Mutating a minibinder against a BppU N-terminal domain-containing protein

A loop leucine, with a proline and a valine close by, marks the largely nonpolar binding site on the target, the BppU N-terminal domain-containing protein of Aurantimonas coralicida.

Target sequence: MAQPPTRLKRGDRSPIFDSVMRDRDGNPISLLGATARFLMRDATDRSNVVIVAPATIVNPLAVAPDPDLGRITYSWSATDTVTPGKFEAEVEVTFAGGIVETFPNVGYHDVIIEQDIA

Starting binder, 86 residues: MSKKERIKEMIKEVKEIHEKYEEKLKKHKRYPKEEKEIKKYLKENGIEVIEDGKKNIVKFGDEEIRVYYLGLLLLMRMMKRAEANQ

Co-folded model of the target and the binder:
Amino acid sequence: MAQPPTRLKRGDRSPIFDSVMRDRDGNPISLLGATARFLMRDATDRSNVVIVAPATIVNPLAVAPDPDLGRITYSWSATDTVTPGKFEAEVEVTFAGGIVETFPNVGYHDVIIEQDIA
Amino acid sequence: MSKKERIKEMIKEVKEIHEKYEEKLKKHKRYPKEEKEIKKYLKENGIEVIEDGKKNIVKFGDEEIRVYYLGLLLLMRMMKRAEANQ
């Protein structure tokens, strides 16, 4: 089941990006020793990458059944949400040992920034 | 890089990560059944694991480190990820 899009109004900084990194069997993964980057691009112009920034690993020490196992957030900057549109996001994780994977492994996480009335 | 050399580099990295989180790793809950499975995996891959109080001594070639539970788990995860990323 796909994760629902992150939706916010132009200029808002809530809700934040908040997702659990999962393997192909759907199990949350350990992020101990890892680092993460949040990447977002315009869904209608895939050459237009609009965010590349560090992401937050919520609890690097989490193990099952901790609800924070695999959990990564990204808090919007003041300028990240000023342009309405449809966007595609992913998280790039660099694991201990240097192996890099992107999440979701297939497809993207949708982010929709809606035009506000004002 | 050979498999043996790769495992040695993983152990060095585990040492660095373990030192960063030492006090939190000391306090982390242990899972004896899972720990036993981790030790079995490491021993099957030629890594010696010796119990030493609350820590385990991990030996492989000229590398030797002392780690709590999550250090063992980290090493196994690094090895399995490397195997999968052929």

All structures and binding changes here are computed predictions, not laboratory observations. Every mutation is in the binder, and each mutant is compared with the parent sequence, the best design so far.

1. Problem: In helix 3, M78 rests on target A96, while R81 lies against target F95 and I99 and forms a salt bridge with target E101. What would you expect M78I with R81F to do to binding? Solution: Probably weaken it greatly. No reliable complex is predicted. Losing the long, flexible side chains may be responsible, but the two effects cannot be separated.

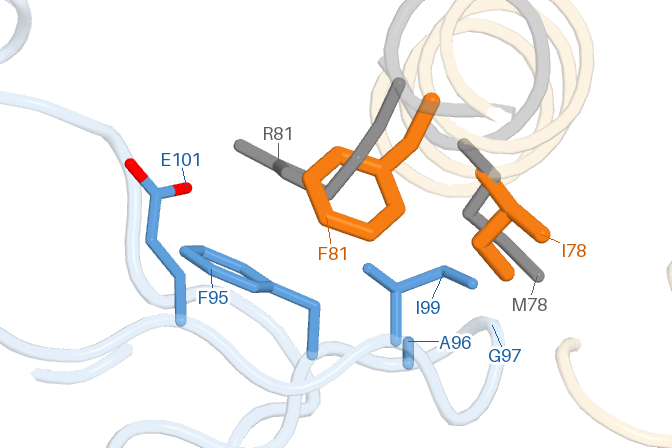
R81F and M78I near target F95, A96, G97, I99 and E101, with old side chains gray, new ones orange and target residues blue. The close-ups each come from a single predicted structure, whose polar contacts are dashed; a bond that most other predictions lack is treated as absent in the text.

2. Problem: If the parent sequence acquires only R81Y, replacing the arginine that meets target F95, I99 and E101, which way does binding move? Solution: Sharply downward, most likely. The binder finds no dependable placement, suggesting that a rigid ring cannot replace arginine's flexible stem and charged tip.

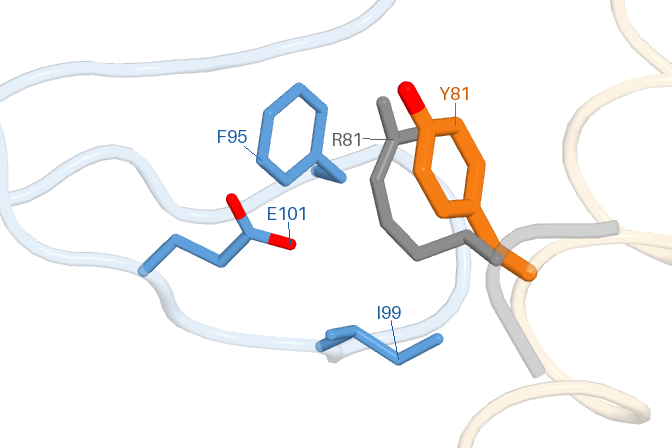
R81Y beside target F95, I99 and E101.

3. Problem: I17 in helix 1 covers target L32 and G33, and N85 in helix 3 meets target I99. Do I17K and N85D disrupt association? Solution: Yes, severely, in the prediction. No clear bound arrangement emerges. Both put charge against nonpolar surface, which is probably costly.

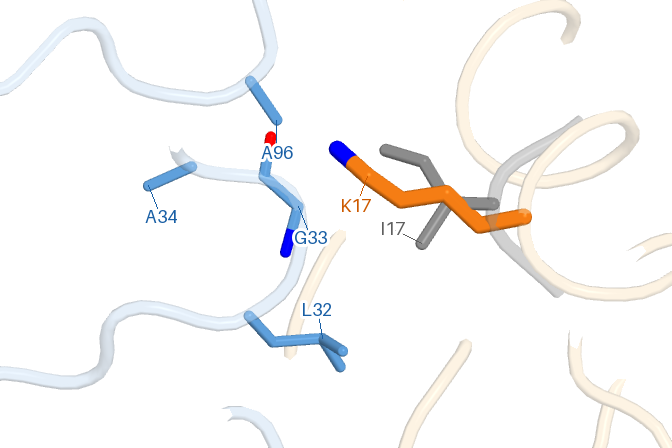
I17K overlaid on the parent's pose, with target L32, G33, A34 and A96.

4. Problem: L73 in helix 3 grazes target V63. Does L73R weaken binding? Solution: No, it is predicted to strengthen it, and L73R is kept. The arginine only brushes target S30 and V63. A polar side chain may suit this rim position, though such light contacts explain little.

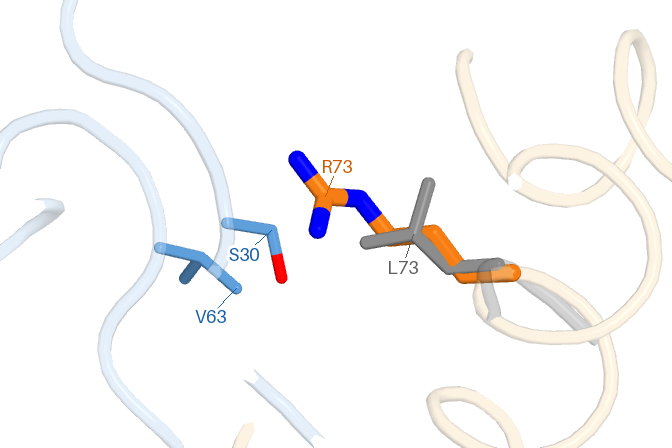
L73R beside target S30 and V63.

5. Problem: E13 in helix 1 sits against target A96 and hydrogen-bonds to the backbone of target G97. I17 covers target L32 and G33, and R81 meets target F95 and I99. What should E13L, I17V and R81Q do to binding, if anything? Solution: Probably weaken it greatly. The modelled complex becomes uncertain. Leucine's side chain cannot hydrogen-bond and the other replacements are shorter, so any of them could contribute.

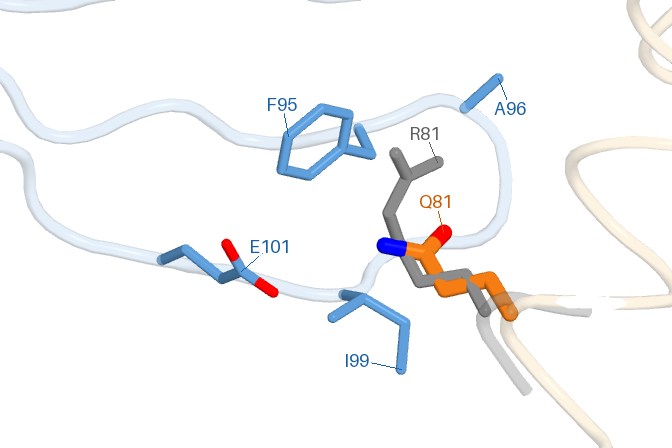
R81Q near target F95, A96, I99 and E101.

6. Problem: The binder's G61 lies in a loop without lasting target contact. Supposing it becomes G61D, where does binding go? Solution: Probably nowhere, and the parent sequence stays. The aspartate also stays clear of the target, which plausibly explains the tolerance.

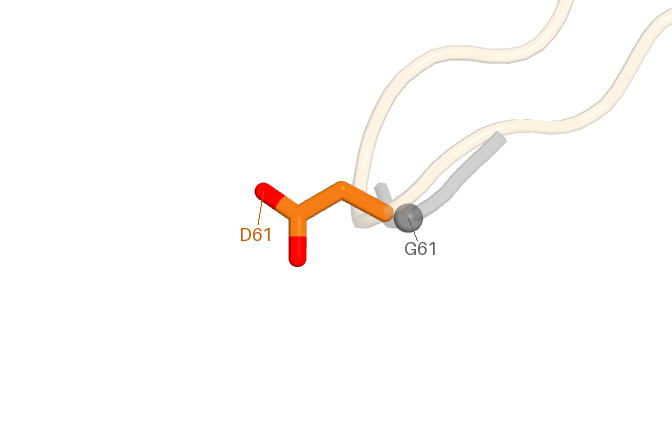
G61D, with no target residue near enough to draw.

7. Problem: I17 lies over target L32 and G33. Does I17F disrupt association? Solution: Yes, predicted association weakens. The ring keeps both contacts and reaches target L61, and binder R73 settles against target V63. However, binder Y21 loses its packing with target L32, as does binder H28 with target V63. The extra bulk may displace its neighbours.

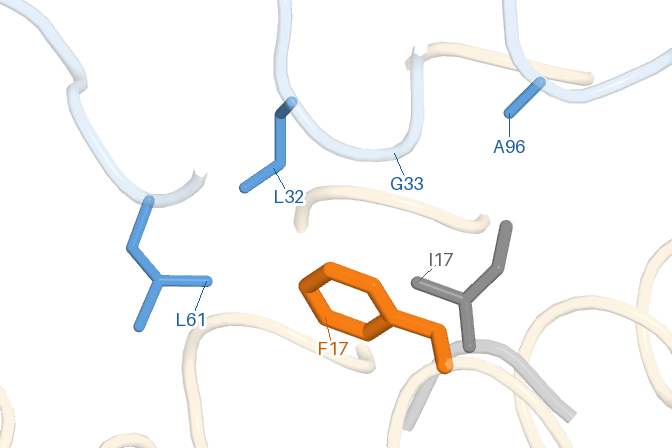
I17F among target L32, G33, L61 and A96.

8. Problem: E13 engages target A96 and G97, I17 target L32 and G33, and R81 target F95 and I99. Do E13T, I17N and R81I weaken binding? Solution: Yes, the computed loss is large. No trustworthy placement remains. Shorter reach at 13 and 81 and added polarity at 17 are all possible causes.

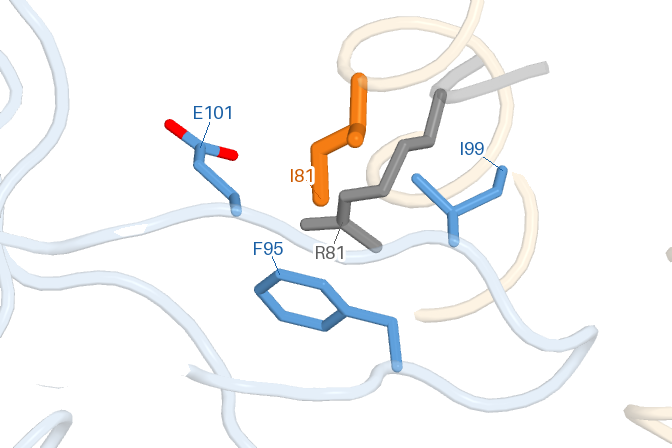
R81I beside target F95, I99 and E101.

9. Problem: The binder's loop residue Y31 leans on target V63, while its G61 and, in helix 3, G71 have no regular target contact. What do you expect from Y31K, G61D and G71I? Solution: Probably stronger binding, and all three are carried forward. K31 skims target A64, I71 skims target L32, and D61 stays clear. Binder H28 gains packing with target L61, and binder L70 with target V63. Since G61D alone looks neutral, the other mutations may be what helps the binder settle.

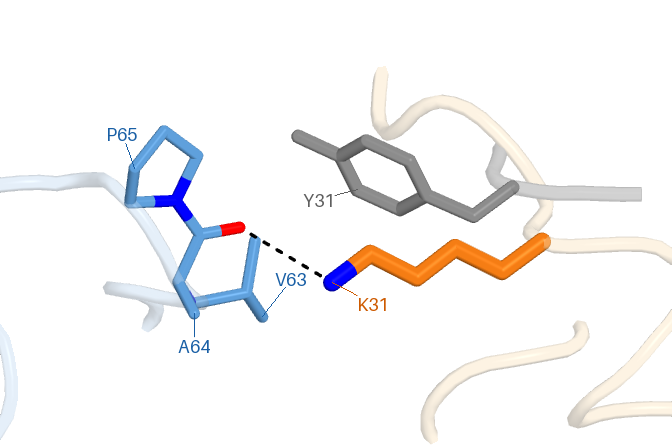
Y31K near target V63, A64 and P65.

10. Problem: E13 and M78 both press on target A96, and E13 hydrogen-bonds to target G97. With E13N and M78A, which direction does binding take? Solution: Far downward, most likely. N13 only grazes target G97, and A78 target A96. Binder L74 gains contact with target A96 and binder R81 regains its salt bridge with target E101, but these apparently cannot compensate for the shortened side chains.

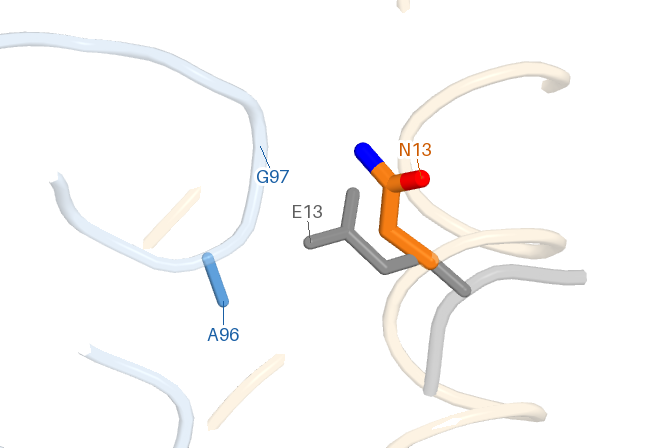
E13N beside target A96 and G97.

11. Problem: R77 in helix 3 lightly touches target S30. Does R77E disrupt association? Solution: No, modelled association is about the same, and the parent sequence is retained. Glutamate makes the same faint contact, so charge seems unimportant here.

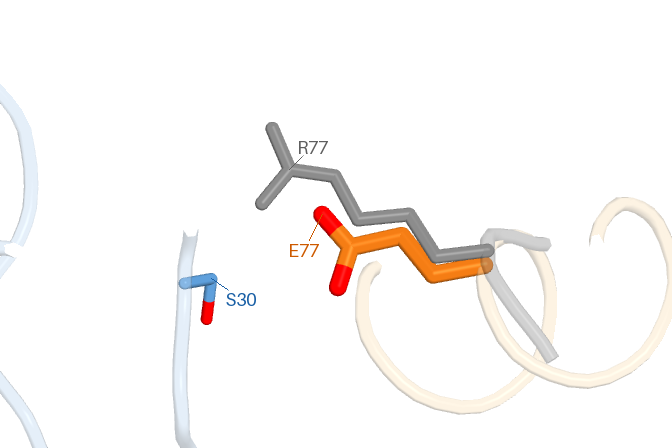
R77E beside target S30.

12. Problem: L74 in helix 3 rests against target L32. Does L74E weaken binding? Solution: Yes, it is predicted to. E74 contacts target L32 and A96, and binder R81 gains a hydrogen bond to the backbone of target A96. The cost of burying a carboxylate among nonpolar groups probably outweighs these additions.

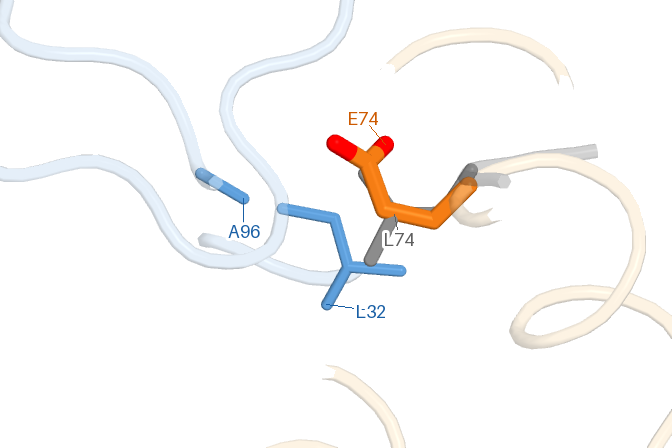
L74E near target L32 and A96.

13. Problem: Neither H18 in helix 1 nor N56 in strand 2 consistently touches the target. What would H18Q with N56F do to binding, if anything? Solution: Probably strengthen it, and both join the parent sequence. Neither new residue makes lasting target contact, so the contacts do not explain the gain. An effect on the binder's own fold is possible.

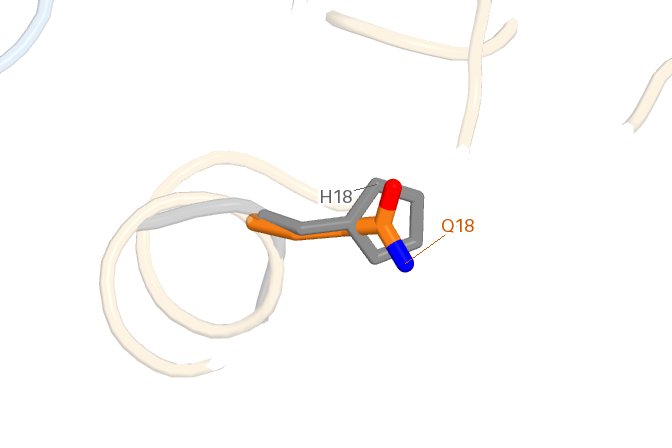
H18Q, with no target residue within drawing range.

14. Problem: Y21 in helix 1 spans target L32, P60 and L61. If the parent sequence takes Y21L, how does binding shift? Solution: Downward, most likely. L21 merely brushes target L32 and L61, and binder I17 loses its packing with target L32. The broad ring seems necessary to bridge these two loops.

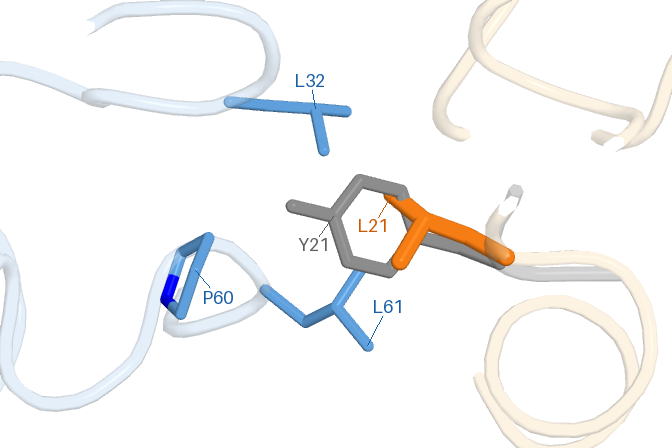
Y21L among target L32, P60 and L61.

15. Problem: L25 in helix 1 meets target L61, M78 meets target A96, and R81 meets target F95 and I99. Do L25E, M78A and R81G disrupt association? Solution: Yes, drastically, by prediction. No convincing complex forms. All three remove nonpolar surface, and glycine may also loosen helix 3, but their shares are unknown.

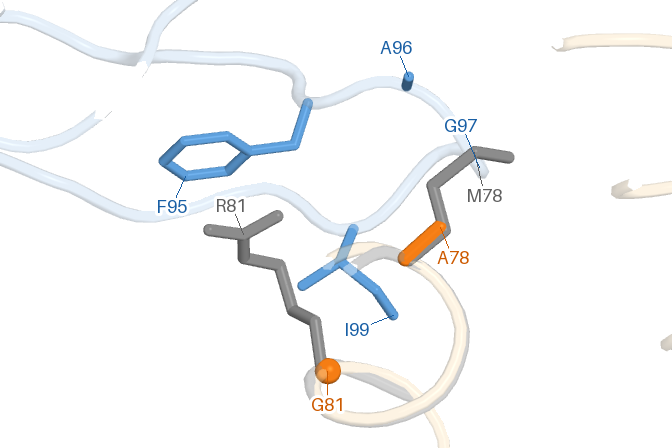
R81G and M78A overlaid on the parent's pose, with target F95, A96, G97 and I99.

16. Problem: E13 engages target A96 and G97, Y21 spans target L32, P60 and L61, and L25 also touches target L61. Do E13D, Y21M and L25E weaken binding? Solution: Yes, expected binding falls steeply. The binder's placement is unresolved. A shorter acid, a missing ring and a charge beside target L61 could each contribute.

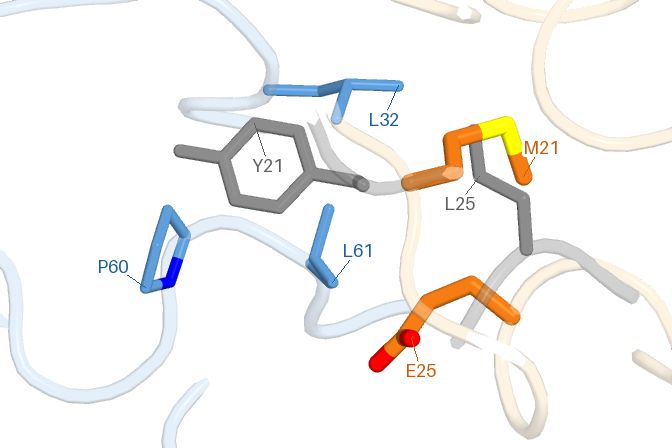
Y21M and L25E near target L32, P60 and L61.

The best design is mutant 13, which carries H18Q, Y31K, N56F, G61D, G71I and L73R. It is predicted to bind far better than the start, with a confidently modelled interface.

Final sequence: MSKKERIKEMIKEVKEIQEKYEEKLKKHKRKPKEEKEIKKYLKENGIEVIEDGKKFIVKFDDEEIRVYYLILRLLMRMMKRAEANQ

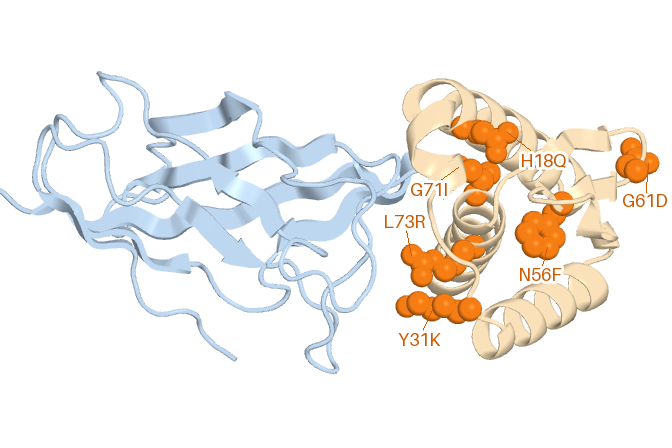
The final complex, with the target pale blue, the binder pale orange and side chains that differ from the start as orange spheres.

The predictions favor a binder that covers target L32 and L61 with well-fitted hydrophobic side chains: isoleucine at 17, the tyrosine ring at 21, and leucines at 25 and 74. Around target F95 to I99 they favor long reach, with binder E13 hydrogen-bonding to target G97, M78 on target A96, and R81 across target F95 and I99. Single mutations support the choices at 17, 21, 74 and 81, while the evidence for 13, 25 and 78 comes only from combinations.

At the edges of the final model, binder H28 and K31 hydrogen-bond to the target backbone at L61 and A64, and binder K24, L70 and N85 rest on target L61, V63 and I99, respectively. The predicted gains come from the rim or from outside the interface. Within the core, the predictions favor avoiding new charge against nonpolar surface, shortened side chains, and aromatic rings at 17 or 81.